Designing a nanobody against a bacterial four helix bundle protein

The target is a bacterial four helix bundle protein: MGNFKDLKAWQHARKLAILSKGAIACLPESERYALADQWRRAAYSVALNIAEGASRRGIKDFRKYLDIARSSLHEVEAILDLVAALDYFRPEDLAQIHAVRQECARTVYGLLRRLPDGPRQPGR

The starting nanobody, numbered sequentially along its chain: QVQLQESGGGLVQAGGSLRLSCAASGSDIWIYDMGWYRQAPGKQRELVAHSIMDDDINYADSVKGRFTISRDNAKNTVYLQMNSLKPEDTAVYYCNADDLEEDDPDDDYWGQGTQVTVSS

Here is the predicted structure of the unmutated complex.
Amino acid sequence: MGNFKDLKAWQHARKLAILSKGAIACLPESERYALADQWRRAAYSVALNIAEGASRRGIKDFRKYLDIARSSLHEVEAILDLVAALDYFRPEDLAQIHAVRQECARTVYGLLRRLPDGPRQPGR
Amino acid sequence: QVQLQESGGGLVQAGGSLRLSCAASGSDIWIYDMGWYRQAPGKQRELVAHSIMDDDINYADSVKGRFTISRDNAKNTVYLQMNSLKPEDTAVYYCNADDLEEDDPDDDYWGQGTQVTVSS
Repeated sequence: MGNFKDLKAWQHARKLAILSKGAIACLPESERYALADQWRRAAYSVALNIAEGASRRGIKDFRKYLDIARSSLHEVEAILDLVAALDYFRPEDLAQIHAVRQECARTVYGLLRRLPDGPRQPGR
Repeated sequence: QVQLQESGGGLVQAGGSLRLSCAASGSDIWIYDMGWYRQAPGKQRELVAHSIMDDDINYADSVKGRFTISRDNAKNTVYLQMNSLKPEDTAVYYCNADDLEEDDPDDDYWGQGTQVTVSS
């Protein structure tokens, strides 16, 4: 497979993790082992699963790891909604993270739509 | 931006073989849907073969079993091995690169083409 660093999906996921680190640091201590931990794990999972999938042999394995990244992107979305609802952040404080999450999701979903999802015709 | 340069075309007798090359620059092609198309005079351009990564390969029925698409990611190059050539294979052959991470399906890249002529 190729270099995962060339993937736009990974570049967006890397940026999401960096932005998430900054926002997580602003959560109250009461969330340190709760929402902060969940947010960190979800954001890292996006980037690491994209990288793992890109290192595998074949489209089926790549899609498998992209599916995991997709689930983690949904988890980050839910966490962003929760931290706003709990009044930990104003909506404008989360705007950049939402935008980067959306760009990452767009590229991951695009790959999942366009990569073949079933048995393949042999190339002979 | 990806730039594509085909080579390897020429004149060959029926039953012969040719190997086309498509050298890509500007981007790493390993995640692209890389393909070969051909256009005979007065006809529409048609798909010959395409490949996603090294795993998902598809051929037009008219070339199946005779043509093989392959790629060398280290050289950023795609190949079309054409065996058992027929006069009907005479056409300009074009390399195409379609970036799977782009959301716009019309955002692909084409080479300038290379002429293949198969004499009777």

Every structure and outcome here is a computational prediction, with nothing measured in a lab.

Trial 1. Binder D28 in CDR1 sits near the like-charged target D6, and binder D56 in CDR2 rests against target P116. What do D28→S and D56→Y do?

Result: The pair ranks better and becomes the template. S28 contacts D6, and Y56 lies against P116. Relief of charge repulsion or an aromatic ring meeting proline could each explain the gain.

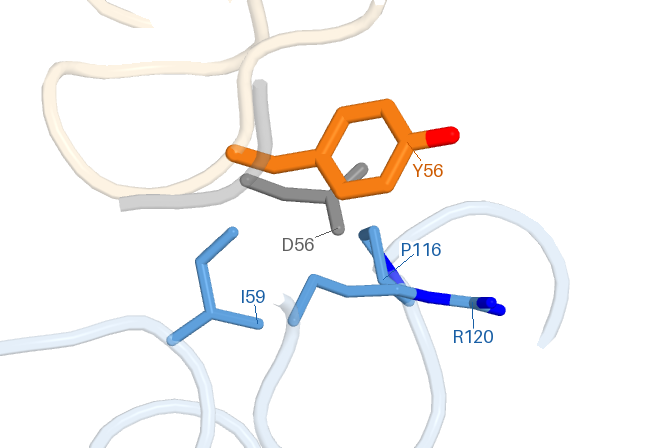
D56→Y near target I59, P116 and R120, with the old side chain gray, the new orange and target residues blue. Throughout, dashed lines are the polar contacts of just the one model drawn; a bond that most other predictions lack is treated as absent in the text.

Trial 2. Binder I57 grazes target Q121 and P122, while D103 in CDR3 touches target R106 and forms a salt bridge with R113. What follows from I57→T and D103→Q?

Result: The ranking is about level, so the template stays. T57 grazes target R120, and Q103 hydrogen-bonds to the R106 backbone, perhaps offsetting the lost salt bridge.

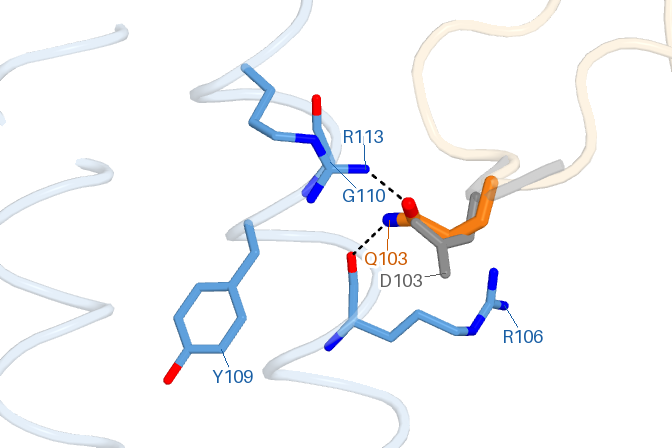
D103→Q beside target R106, Y109, G110 and R113.

Trial 3. With binder S28 against target D6 and binder I57 at the fringe of the interface, how do S28→L and I57→L fare?

Result: They underperform in silico and are dropped. L28 touches D6 and L57 meets target P122, but binder D103 loses its salt bridge. Leucine may be a poor neighbour for the charged D6, though neither mutation is tested alone.

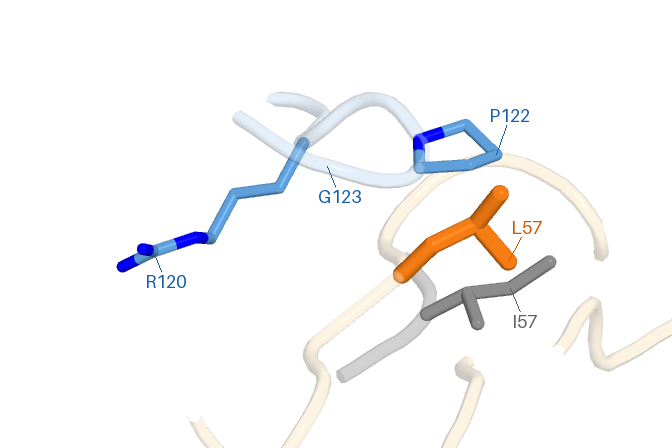
I57→L beside target R120, P122 and G123.

Trial 4. In CDR3, L100 lies against target R114 and L115. Binder E101 contacts target L7, K8 and L111 and hydrogen-bonds to the backbone of K8 and A9. What about L100→Y with E101→M?

Result: The design ranks far worse, and the template stands. The binder cannot be placed reliably, so its contacts are unknown. Methionine cannot reproduce the carboxylate's hydrogen bonds, and tyrosine may crowd its site.

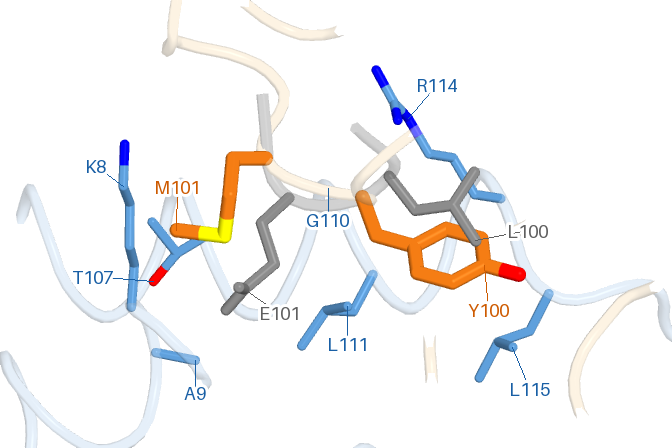
L100→Y and E101→M among target K8, A9, L111, R114 and L115.

Trial 5. W30 in CDR1 covers target G2, L7 and A54, and binder L100 still meets R114 and L115. What happens with W30→N and L100→W?

Result: The predicted effect is strongly negative, and both are discarded. No dependable binding arrangement emerges. Lost nonpolar surface at 30, excess bulk at 100, or both could be responsible.

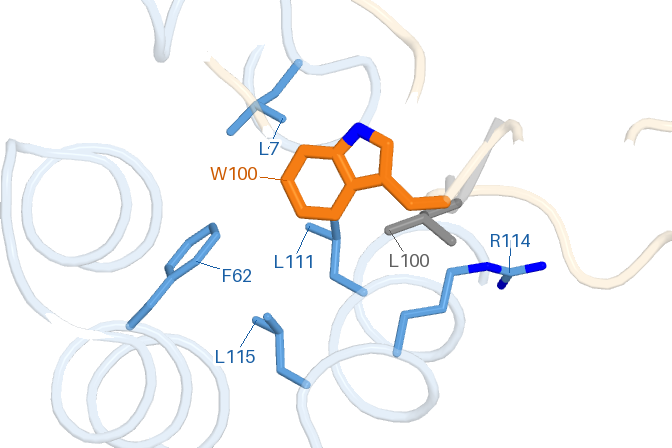
L100→W near target L7, F62, L111, R114 and L115.

Trial 6. Binder E101 reaches the backbone of target K8 and A9. What does E101→D, the same charge on a shorter side chain, do?

Result: It ranks worse, so glutamate stays. D101 still touches target L7, K8 and L111 and bonds to K8, but misses A9. Binder E102 also loses its backbone hydrogen bond to target R114, and D103 its salt bridge. Reach appears to matter here beyond charge alone.

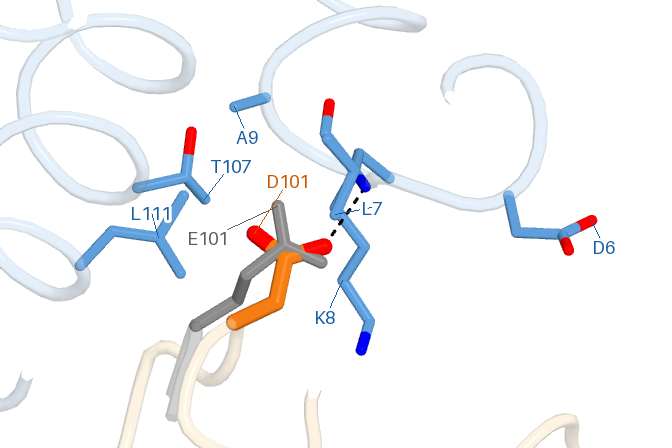
E101→D beside target L7, K8, A9 and L111.

Trial 7. I52 in CDR2 touches target I59 and P116, and binder L100 adjoins R114 and L115. How do I52→E and L100→F compare with the template?

Result: They underperform badly in silico, giving no trustworthy complex, and are set aside. A charge among nonpolar neighbours may be costly, as may a ring at 100.

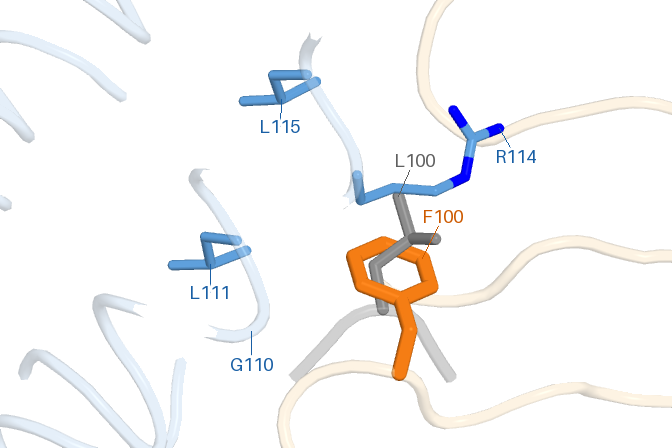
L100→F beside target G110, L111, R114 and L115.

Trial 8. Binder W30 and E101 both contact target L7, and E101 also bonds to the nearby backbone. What comes of W30→L with E101→Y?

Result: This pair ranks far worse and is not kept. The binder's placement becomes uncertain. Losing the glutamate is a plausible cause given trial 6, but the smaller side chain at 30 may contribute.

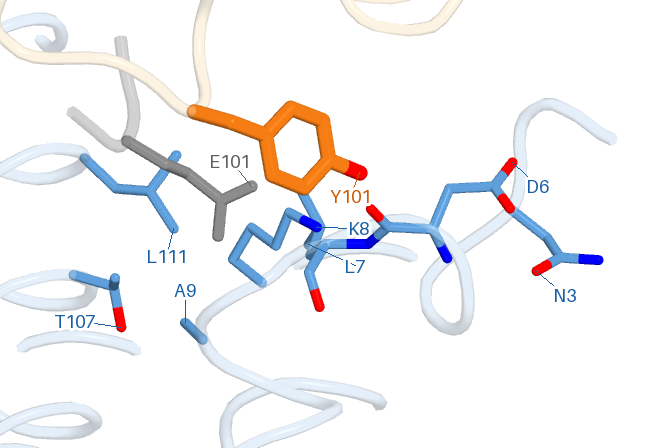
E101→Y near target L7, K8, A9 and L111.

Trial 9. Binder D54 in CDR2 has no stable partner, while binder D103 engages target R106 and R113. What do D54→F and D103→P bring?

Result: The design outperforms the template in silico and replaces it. F54 meets target R57, and P103 lies against R106 and G110, giving up the salt bridge. Binder S28 gains a hydrogen bond to target D6, and W30 to the backbone of target N3. Added aromatic contact or a stiffer CDR3 could account for this.

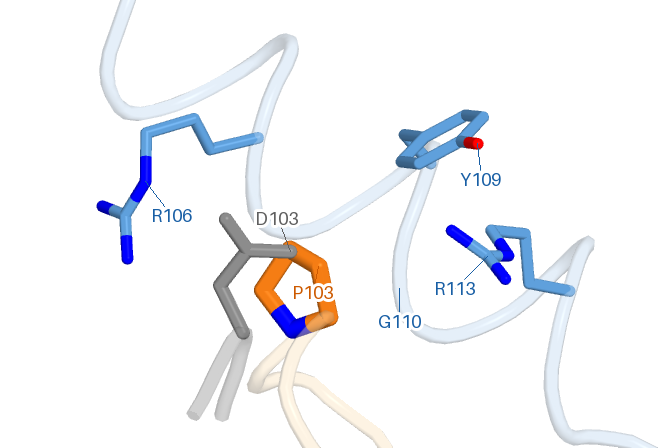
D103→P beside target R106, Y109, G110 and R113.

Trial 10. Binder D99 forms a salt bridge with target K8, and its backbone bonds to target R114. What does D99→Y change?

Result: The predicted effect is roughly neutral, and D99 stays. Tyrosine leans on K8 and keeps the backbone bond, while binder D33 gains a salt bridge with R114. Such shifts may compensate for the lost charge pair.

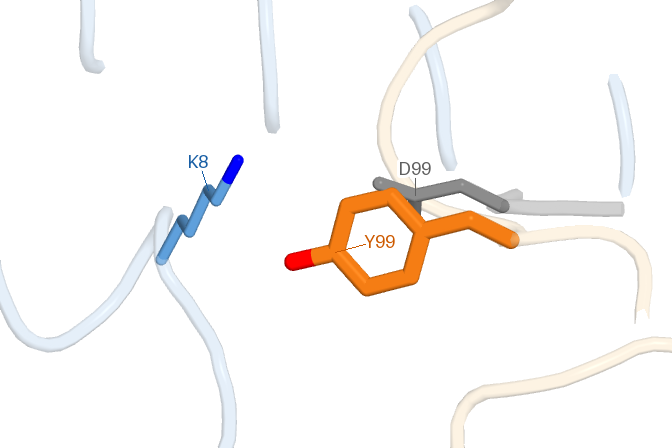
D99→Y beside target K8.

Trial 11. Binder D98 forms a salt bridge with target R114. Binder L100 touches R114 too, and now shares a backbone hydrogen bond with target L111. How do D98→N and L100→G fare?

Result: They rank worse and are dropped. N98 only brushes R114, and the G100 backbone bonds to R114 instead of L111. Losing either the charge or the leucine's contact surface could explain the decline.

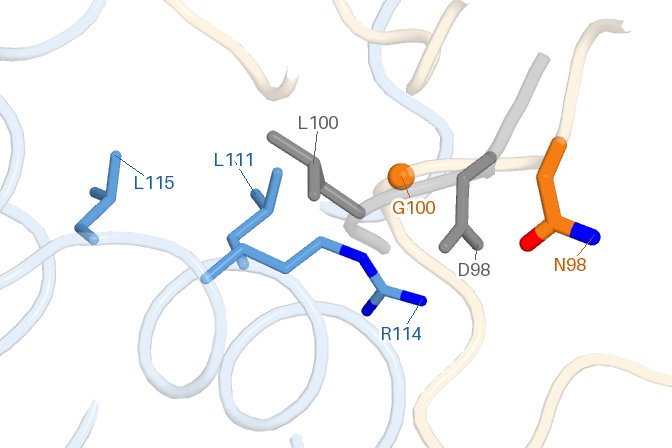
D98→N and L100→G near target L111, R114 and L115.

Trial 12. Binder F54 rests on target R57, and binder L100 engages L111 and R114. What about the conservative mutations F54→Y and L100→V?

Result: The predicted effect is negative, leaving the template unchanged. Y54 moves to target M1 and G58, while V100 keeps R114 but lacks the L111 bond. Binder I52 also loses target P116, suggesting that small changes in shape shift the wider fit.

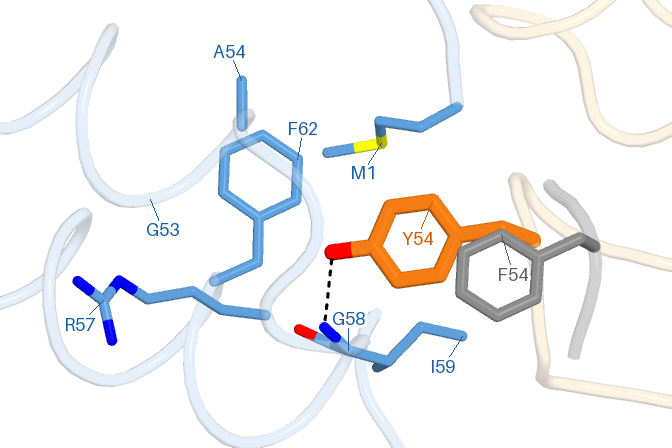
F54→Y among target M1, R57, G58, I59 and F62.

Trial 13. M53 in CDR2 contacts target I59 and F62, with binder L100 still at L111 and R114. What follows from M53→I and L100→Y?

Result: The pair ranks far worse and is rejected. I53 touches target F62 and L115, and Y100 touches R114 without the L111 bond. Every design with an aromatic at 100 falls steeply, which suggests a size limit, although each carries another mutation.

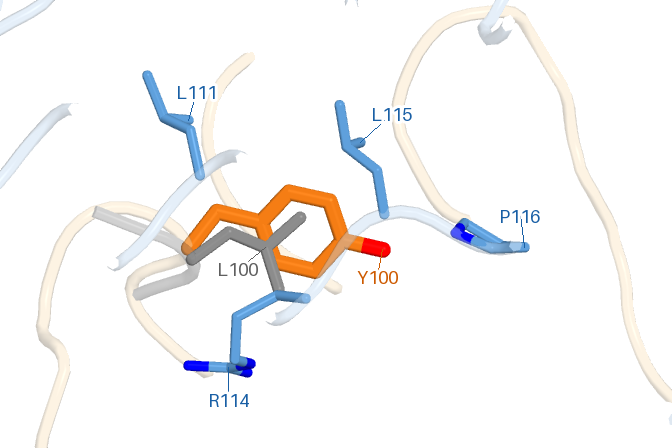
L100→Y beside target L111, R114, L115 and P116.

Trial 14. Binder W30 now spans target G2, N3, L7, A54 and F62 and bonds to the N3 backbone. What does W30→Y do?

Result: The ranking hardly moves, and tryptophan stays. Y30 keeps N3 and L7 and hydrogen-bonds to the backbone of target A54. Another aromatic with a hydrogen-bond donor seems to serve about as well.

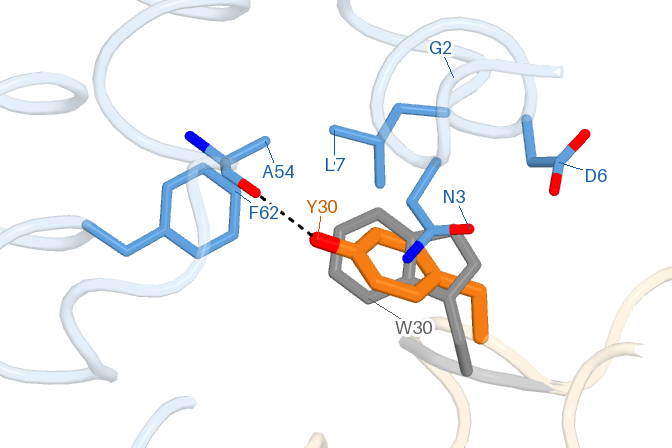
W30→Y among target N3, L7, A54 and F62.

Trial 15. I31 in CDR1 sits against the hydrophobic target residues L7, F62 and L111. What happens with I31→S?

Result: It outperforms the template in silico and is kept. S31 only skims L7, so its own contacts do not explain the gain. Binder M53 trades target I59 for L115, and binder F54 adds target A54 and G58, although W30 loses its N3 bond. The smaller residue may let CDR2 settle more closely.

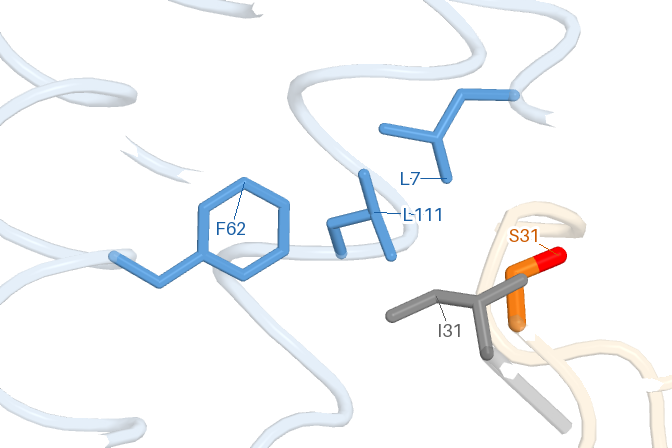
I31→S beside target L7, F62 and L111.

The best design carries D28→S, I31→S, D54→F, D56→Y and D103→P, and ranks far better than the start, with a confidently predicted interface: QVQLQESGGGLVQAGGSLRLSCAASGSSIWSYDMGWYRQAPGKQRELVAHSIMFDYINYADSVKGRFTISRDNAKNTVYLQMNSLKPEDTAVYYCNADDLEEPDPDDDYWGQGTQVTVSS

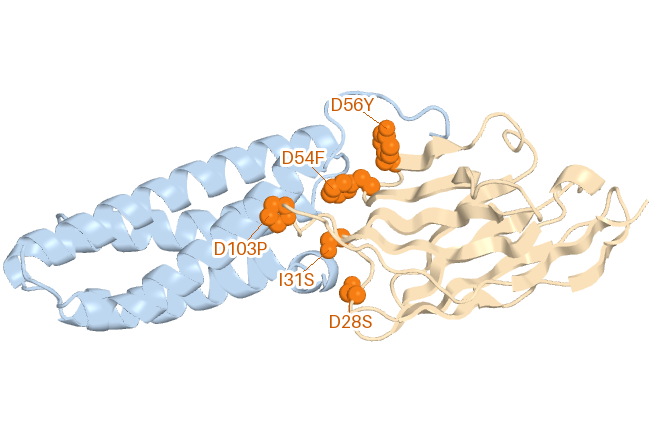
The final complex, with the target pale blue, the binder pale orange and side chains that differ from the start as orange spheres.

What, then, does this target want? In CDR3, the predictions favor acidic residues facing its basic side chains: binder D98 pairs with target R114, D99 with K8, and E102 with R106, though position 99 tolerates tyrosine. They favor glutamate at 101, long enough to reach the backbone of target K8 and A9, and apparently leucine at 100, which is never changed alone. Proline suits 103, against target R106 and G110.

In CDR2, they favor nonpolar and aromatic side chains, with binder I52, M53, F54 and Y56 covering the patch around target I59, F62, L115 and P116. In CDR1, they favor tryptophan or tyrosine at 30 and serine at 28 and 31. Of the retained mutations, only I31→S earns individual credit.

The predictions argue against shortening E101. Less certainly, because the mutations come in pairs, they also disfavor removing its charge, placing an aromatic at 100, adding a charge at 52 or losing the ring at 30.